Designing a nanobody against a Sphingomonas XRE family transcriptional regulator

Target sequence: MTAPPRARLVITADMARKNLGAIAAERGITLTSLSALLGRSAAYMQQYVQRGSPKWLDPDDRLLLAKHLQVDERLLGARDPWTPGEG

Starting nanobody, numbered sequentially: QVQLQESGGGLVEAGGSLRLSCLGSGLVSSLFIMGWFRQAPGKEREFVASILRVDGTTNYADSVKGRFTISRDNAKNTVYLQMSSLKPEDTAVYYCAGLGLTGLEVWGQGTQVTVSS

Co-folded model of the target and the binder:
Amino acid sequence: MTAPPRARLVITADMARKNLGAIAAERGITLTSLSALLGRSAAYMQQYVQRGSPKWLDPDDRLLLAKHLQVDERLLGARDPWTPGEG
Amino acid sequence: QVQLQESGGGLVEAGGSLRLSCLGSGLVSSLFIMGWFRQAPGKEREFVASILRVDGTTNYADSVKGRFTISRDNAKNTVYLQMSSLKPEDTAVYYCAGLGLTGLEVWGQGTQVTVSS
């Protein structure tokens, strides 16, 4: 039996928010600096991480953060881009 | 490198209980989320449960809510799936999986659970 096909990980909004907070904390990156990266108010990322406001990041913001942090976008709530059986 | 190995599968009567274990080796802390999936013969693999590394937040498929519990023991590098009130439709190969920072996706080889009526 070959390796199972990729299944869609279910990452809730709460999980995505917590993942981002953990990545920033482990790397010593301030939430204020991430707000600046996105061109948003200084408190924006703190409100997202700590309060869940907004519930989900804007997709463009999420992509910019994933690229900046060099992390898989799925950890931040992006849907799995593969379906079972795609090579 | 990270490897996952499931154990605890077997044959159980409907209404019974079974605990699956997923033992991690290597840099297990690099997996930000771990979970369980299952695949019955002739069916697509489906999500069962997941657990977040940072604080243990869990998520469950609707079909198992209230019957299954995912948990972890960081000291043993092990994630568990406690299954109770088992039904014949829970029969499947159960897989443990994890997702890391840069897209590392790790799967175990699976363990068979068979629920007899």

Every structure and binding outcome here is a computational prediction rather than a measurement.

Q: In round 1, is I33V/T58I/L101H/E105Y predicted to leave binding unchanged?

A: No, predicted binding goes down. In the binder's CDR3, His101 keeps leucine's contact with target Val71 and backbone hydrogen bond to Asp72, but loses Ile23. Tyr105 trades glutamate's salt bridges with target Arg6 and Arg74 for packing against Arg8 and Leu9. Either loss may matter, while positions 33 and 58 change little. The starting design remains the parent, the best so far.

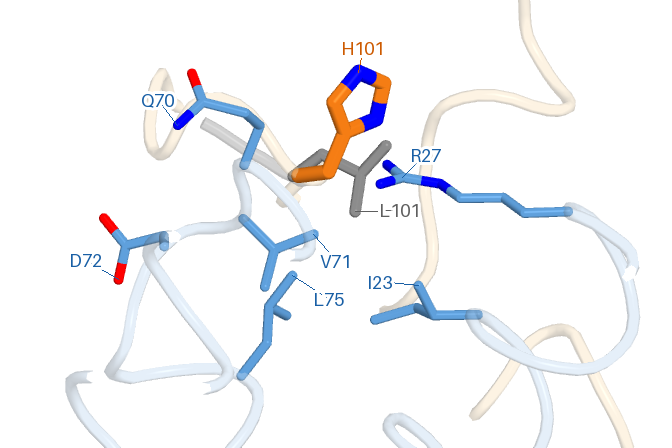
L101H near target Ile23, Val71 and Asp72, with the old side chain gray, the new one orange and target residues blue. Here and below, any dashes link polar atoms that lie close in one sampled model; the text follows the consensus of the predictions, so the two can differ.

Q: Is round 2's F32L/T57N/G100S/L101I predicted to improve on the parent?

A: No, it is a predicted step backward, with no reliable placement on the target. The parent's Phe32 and Leu101 both lean on target Ile23, so reshaping them together may weaken one hydrophobic cluster.

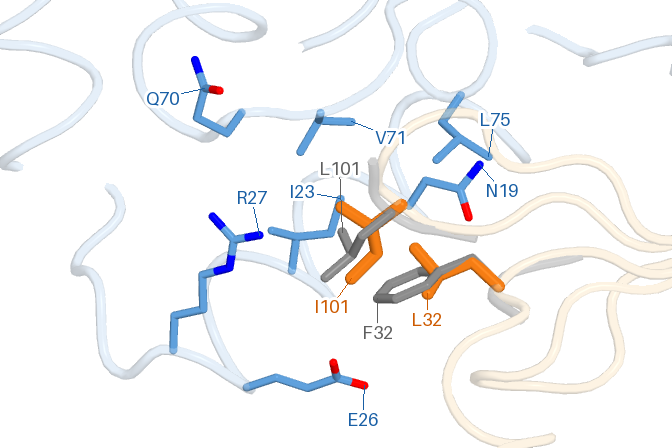
L101I and F32L near target Ile23, Val71 and Leu75.

Q: In round 3, is I33E/L99I/G100Y expected to bind more tightly or more loosely than the parent?

A: More tightly, the prediction says. In CDR1, Glu33 gives up isoleucine's packing on target Leu9 and Ile11 and hydrogen-bonds to Asn19. In CDR3, Ile99 exchanges target Arg74 for Leu9 and keeps Leu75, which Tyr100 only grazes. The binder shifts, moving its framework Phe47 from target Val10 to Thr12 and Met15. Gaining a polar partner while still covering Leu9 may explain the benefit. This becomes the parent.

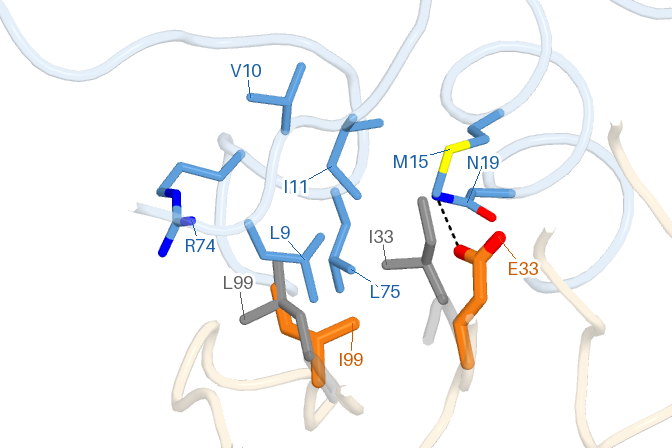
L99I and I33E near target Leu9, Ile11, Asn19 and Leu75.

Q: How is round 4's A97I/I99L/L101R predicted to bind compared with the parent?

A: Much more weakly in the model. Binder Ile97 and Leu99 both contact target Leu9, but Arg101 abandons Ile23 and Leu75. It pairs with target Glu26 while approaching positively charged Arg27, which probably offsets the attraction. The pose moves, and binder Glu33 loses its hydrogen bond.

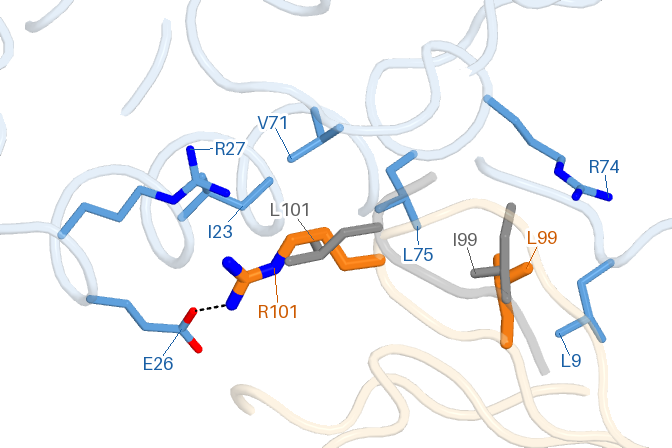
L101R and I99L near target Leu9, Ile23, Glu26 and Arg27.

Q: What is the likely effect of F32W/L52I/R53W/Y100F in round 5?

A: A predicted gain in binding. Like phenylalanine, Trp32 covers target Ile23, but it adds Ala22, Leu75 and a hydrogen bond to Asn19. Its large ring and NH group seem suited to this partly polar surface. In CDR2, Ile52 settles against target Lys18 and Ala22, which leucine only brushed. Trp53 forfeits the salt bridge to target Glu26, and Phe100 stays peripheral. All four substitutions pass into the new parent.

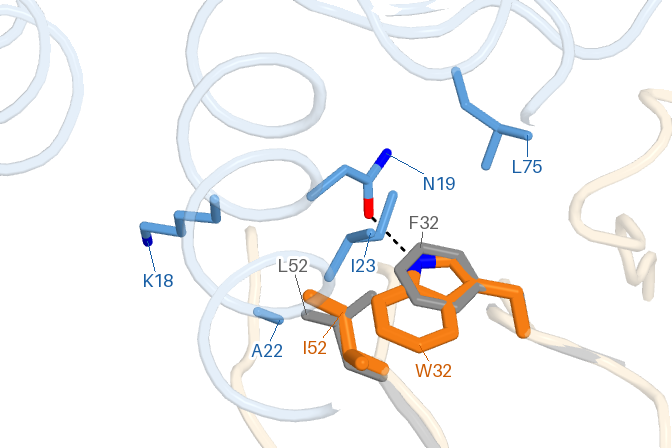
F32W and L52I near target Lys18, Asn19, Ala22 and Ile23.

Q: Does round 6's D55T/F100P/E105F leave predicted binding unchanged?

A: No, it falls sharply in the prediction. The parent's Glu105 forms salt bridges with target Arg8 and Arg74 and hydrogen-bonds to the Leu9 backbone. Phenylalanine offers only packing, a likely poor exchange between positive charges. Positions 55 and 100 had little contact to lose, though proline may constrain CDR3. Binder Ile52 also loses its packing.

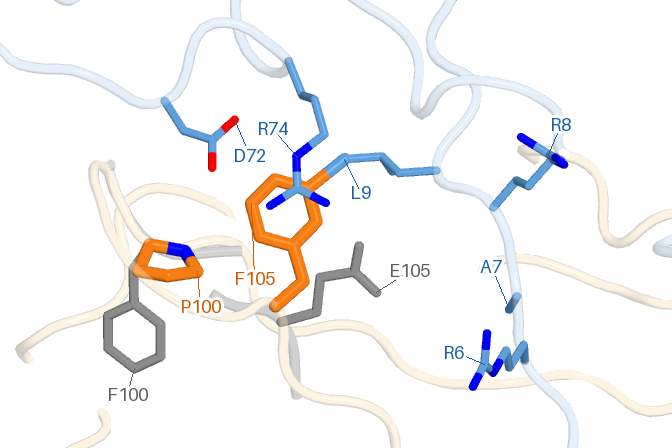
E105F and F100P near target Arg8, Leu9 and Arg74.

Q: Is E33L/T57W/F100I/E105V, in round 7, a predicted improvement on the parent?

A: No, a large predicted step backward. Trp57 extends threonine's contact with target Lys18 to Asp14 and Met15, and Ile100 remains marginal. However, Leu33 cannot hydrogen-bond to target Asn19, and Val105 makes no lasting contact. Added surface apparently cannot replace the two glutamates' polar interactions.

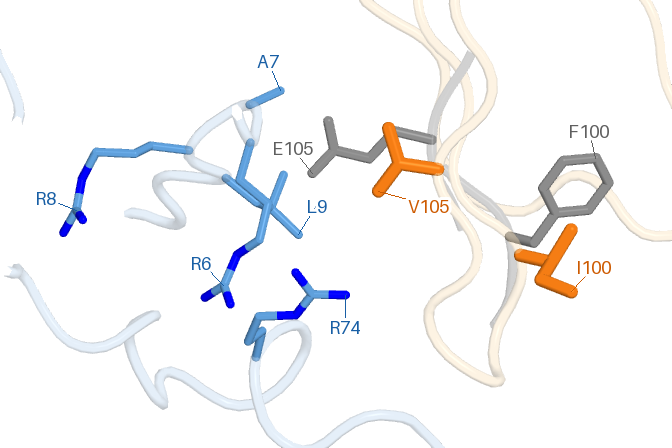
E105V and F100I near target Arg8, Leu9 and Arg74.

Q: Should round 8's S50G/D55S/T57S/N59T bind more tightly or more loosely than the parent?

A: More loosely, as modelled. In CDR2, Gly50 loses target Met15 and Ser57 scarcely reaches Lys18. Thr59 keeps Met15 but drops asparagine's contact with Asp14 and hydrogen bond to Lys18. These shorter side chains probably leave the target helix less well covered.

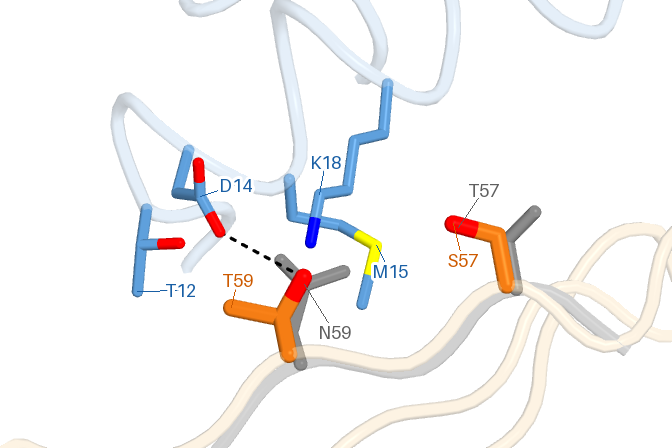
N59T and T57S near target Asp14, Met15 and Lys18.

Q: How does round 9's I52Y/I99F/F100L/L101V compare with the parent in predicted binding?

A: It is predicted to bind far more weakly, and its position is uncertain. Aromatic rings may crowd the sites where binder Ile52 meets target Lys18 and Ala22 and Ile99 meets Leu9 and Leu75, while Val101 shortens another packing residue.

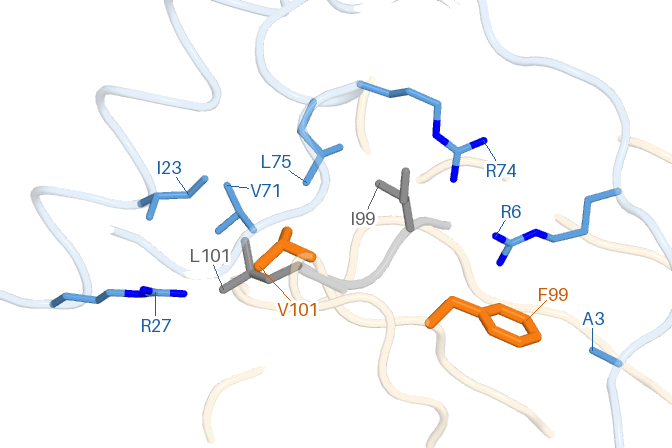
L101V and I99F near target Ile23, Val71 and Leu75.

Q: What is the likely effect of round 10's S50D/G98D/I99R/T102I?

A: A large predicted loss, with no dependable model of the complex. Charges arrive where the parent faces target Met15, Leu9 and Leu75, and burying them against such nonpolar side chains would probably be costly.

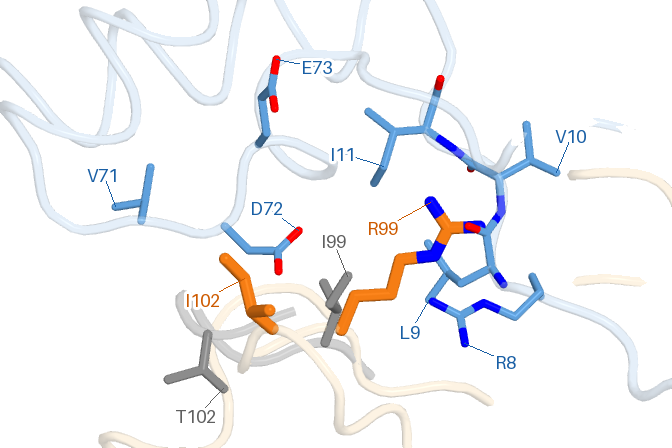
I99R and T102I, overlaid on the parent's pose, near target Leu9, Val71 and Asp72.

Q: In round 11, is V54T/F100Y/L101V expected to leave binding unchanged?

A: No, predicted binding drops steeply. Thr54 and Tyr100 stay at the fringe, like their predecessors. Val101 keeps target Val71 and the Asp72 backbone bond, but contacts Leu75 in place of Ile23. Its shorter reach is a plausible cause, though the contacts hardly explain so large a drop.

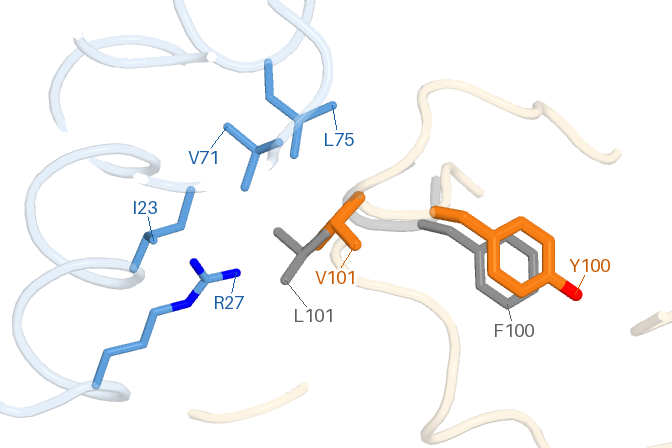
L101V and F100Y near target Ile23, Val71 and Leu75.

Q: Is round 12's E33D/S50I/I99S/L101G predicted to be better than the parent?

A: No, the prediction is far worse and settles on no clear arrangement. Ser99 and Gly101 remove most of the bulk with which CDR3 covers target Leu9, Ile23, Val71 and Leu75, probably undermining its hydrophobic grip.

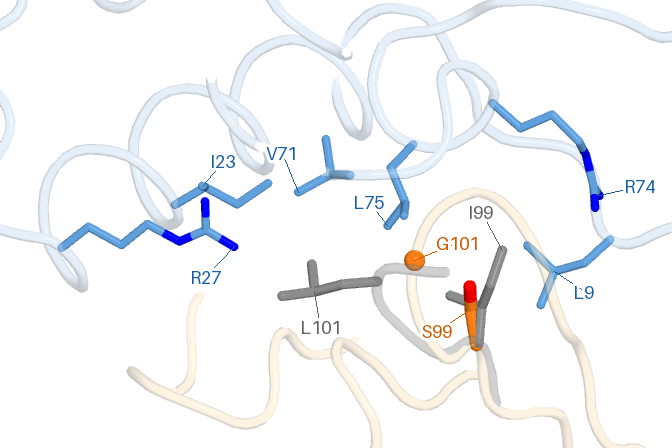
L101G and I99S, overlaid on the parent's pose, near target Leu9, Ile23, Val71 and Leu75.

Q: Is round 13's W32F/A97E/L101F/G103A modelled as binding more tightly or more loosely than the parent?

A: Far more loosely in the model, and without a trustworthy pose. Phe32 lacks the NH that can bond to target Asn19, and Glu97 puts a charge near target Leu9. Either could contribute, as could the extra bulk at binder positions 101 and 103.

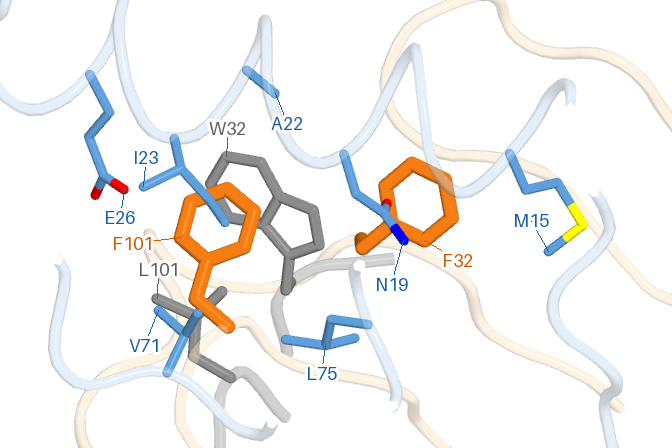
L101F and W32F near target Asn19, Ile23 and Val71.

Q: How is S50K/I99V/L101V expected to bind in round 14, relative to the parent?

A: Much more weakly, by prediction, and it cannot be placed reliably. Both valines trim CDR3's hydrophobic side chains, while Lys50 puts a long, charged group where serine fitted against target Met15. Their effects cannot be separated.

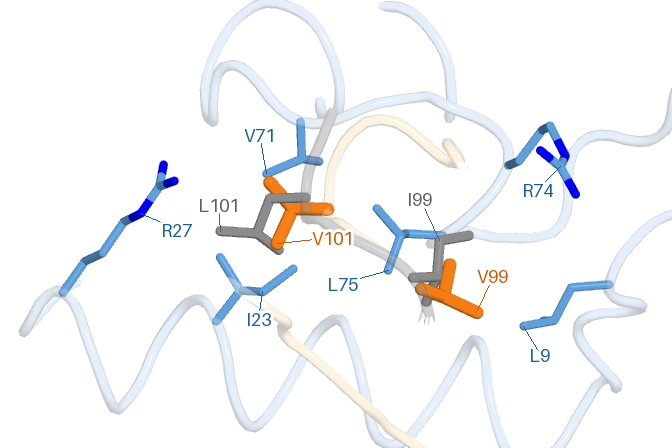
L101V and I99V, overlaid on the parent's pose, near target Leu9, Ile23 and Leu75.

Q: What is the likely effect of L101W/T102S/G103F in round 15?

A: A large loss in predicted binding. Trp101 keeps target Ile23 and Val71 but loses the backbone bond to Asp72. Phe103 packs widely, including on target Ile11 and Leu75, yet loses glycine's backbone bond to Arg74. Binder Glu105 loses its salt bridges too, suggesting that the rings disturb CDR3's polar contacts.

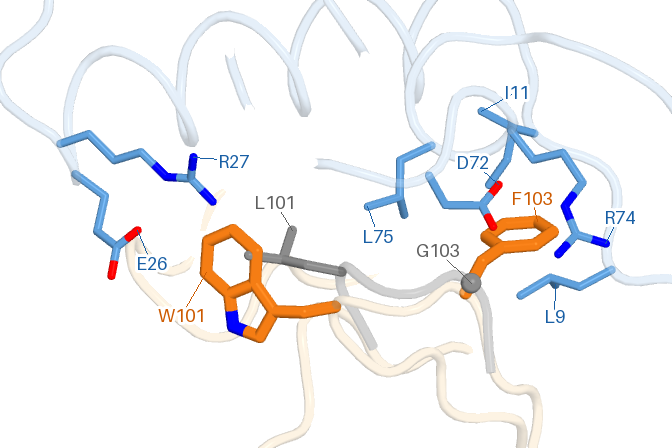
L101W and G103F near target Ile11, Asp72, Arg74 and Leu75.

Q: Does predicted binding stay unchanged with round 16's E33D/V54R/E105W?

A: No, it declines steeply in the model. Asp33 preserves the hydrogen bond to target Asn19, and Arg54 gains a salt bridge with Glu26. Trp105, however, replaces all of glutamate's interactions with packing on target Ile11, and binder Gly103 loses its bond to Arg74. Those losses probably outweigh the new charge pair.

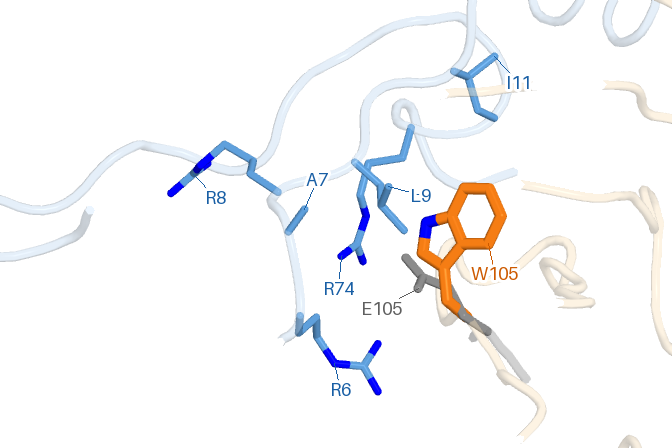
E105W near target Arg8, Leu9, Ile11 and Arg74.

Q: Is round 17's D55N/G103N/E105L a predicted improvement on the parent?

A: No, another large predicted step backward. Asn55 changes little, and Asn103 hydrogen-bonds to both target Asp72 and Arg74. Leu105 retains only packing on target Leu9, again suggesting that the arginines favor an acidic partner.

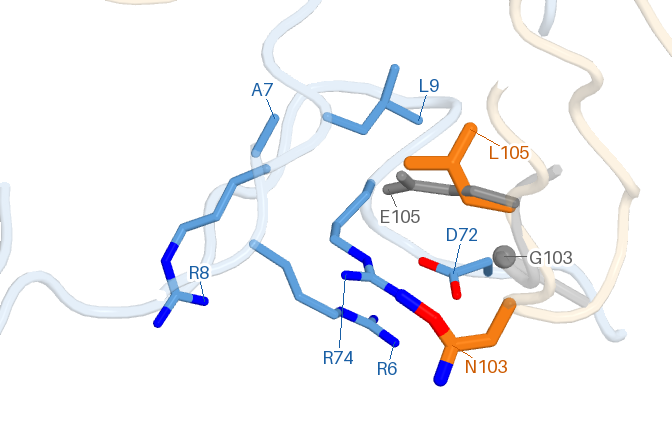
E105L and G103N near target Arg8, Asp72 and Arg74.

The best design is the round 5 variant, carrying F32W/I33E/L52I/R53W/L99I/G100F relative to the start. It is predicted to bind far better than the starting nanobody, with a confidently modelled interface.

Final sequence: QVQLQESGGGLVEAGGSLRLSCLGSGLVSSLWEMGWFRQAPGKEREFVASIIWVDGTTNYADSVKGRFTISRDNAKNTVYLQMSSLKPEDTAVYYCAGIFLTGLEVWGQGTQVTVSS

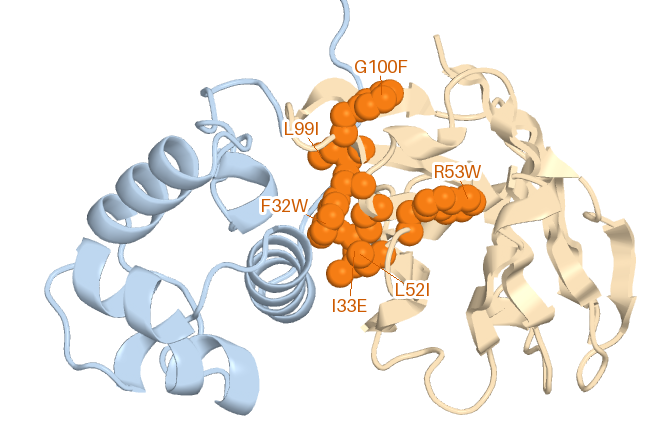
The final complex, with the target pale blue, the binder pale orange and side chains that differ from the start as orange spheres.

Since substitutions always came in groups, preferences at single positions are inferences. The predictions favor aliphatic side chains at binder positions 99 and 101, with isoleucine covering target Leu9 and Leu75 and leucine spanning Ile23 and Val71. Beside them, they favor Glu105 between target Arg8 and Arg74, with the backbones of Leu101 and Gly103 bonding to target Asp72 and Arg74.

Along the target helix, they favor Trp32 over Ile23, with both it and Glu33 hydrogen-bonding to Asn19. Binder Ser50, Ile52, Thr57 and Asn59 supply close packing around target Met15, Lys18 and Ala22, supported by framework Phe47.

The predictions argue against charges facing the hydrophobic patches, shortening the packing residues, and adding rings at the expense of polar bonds. Every variant that replaced binder Leu101 or Glu105 is predicted to bind worse than its parent.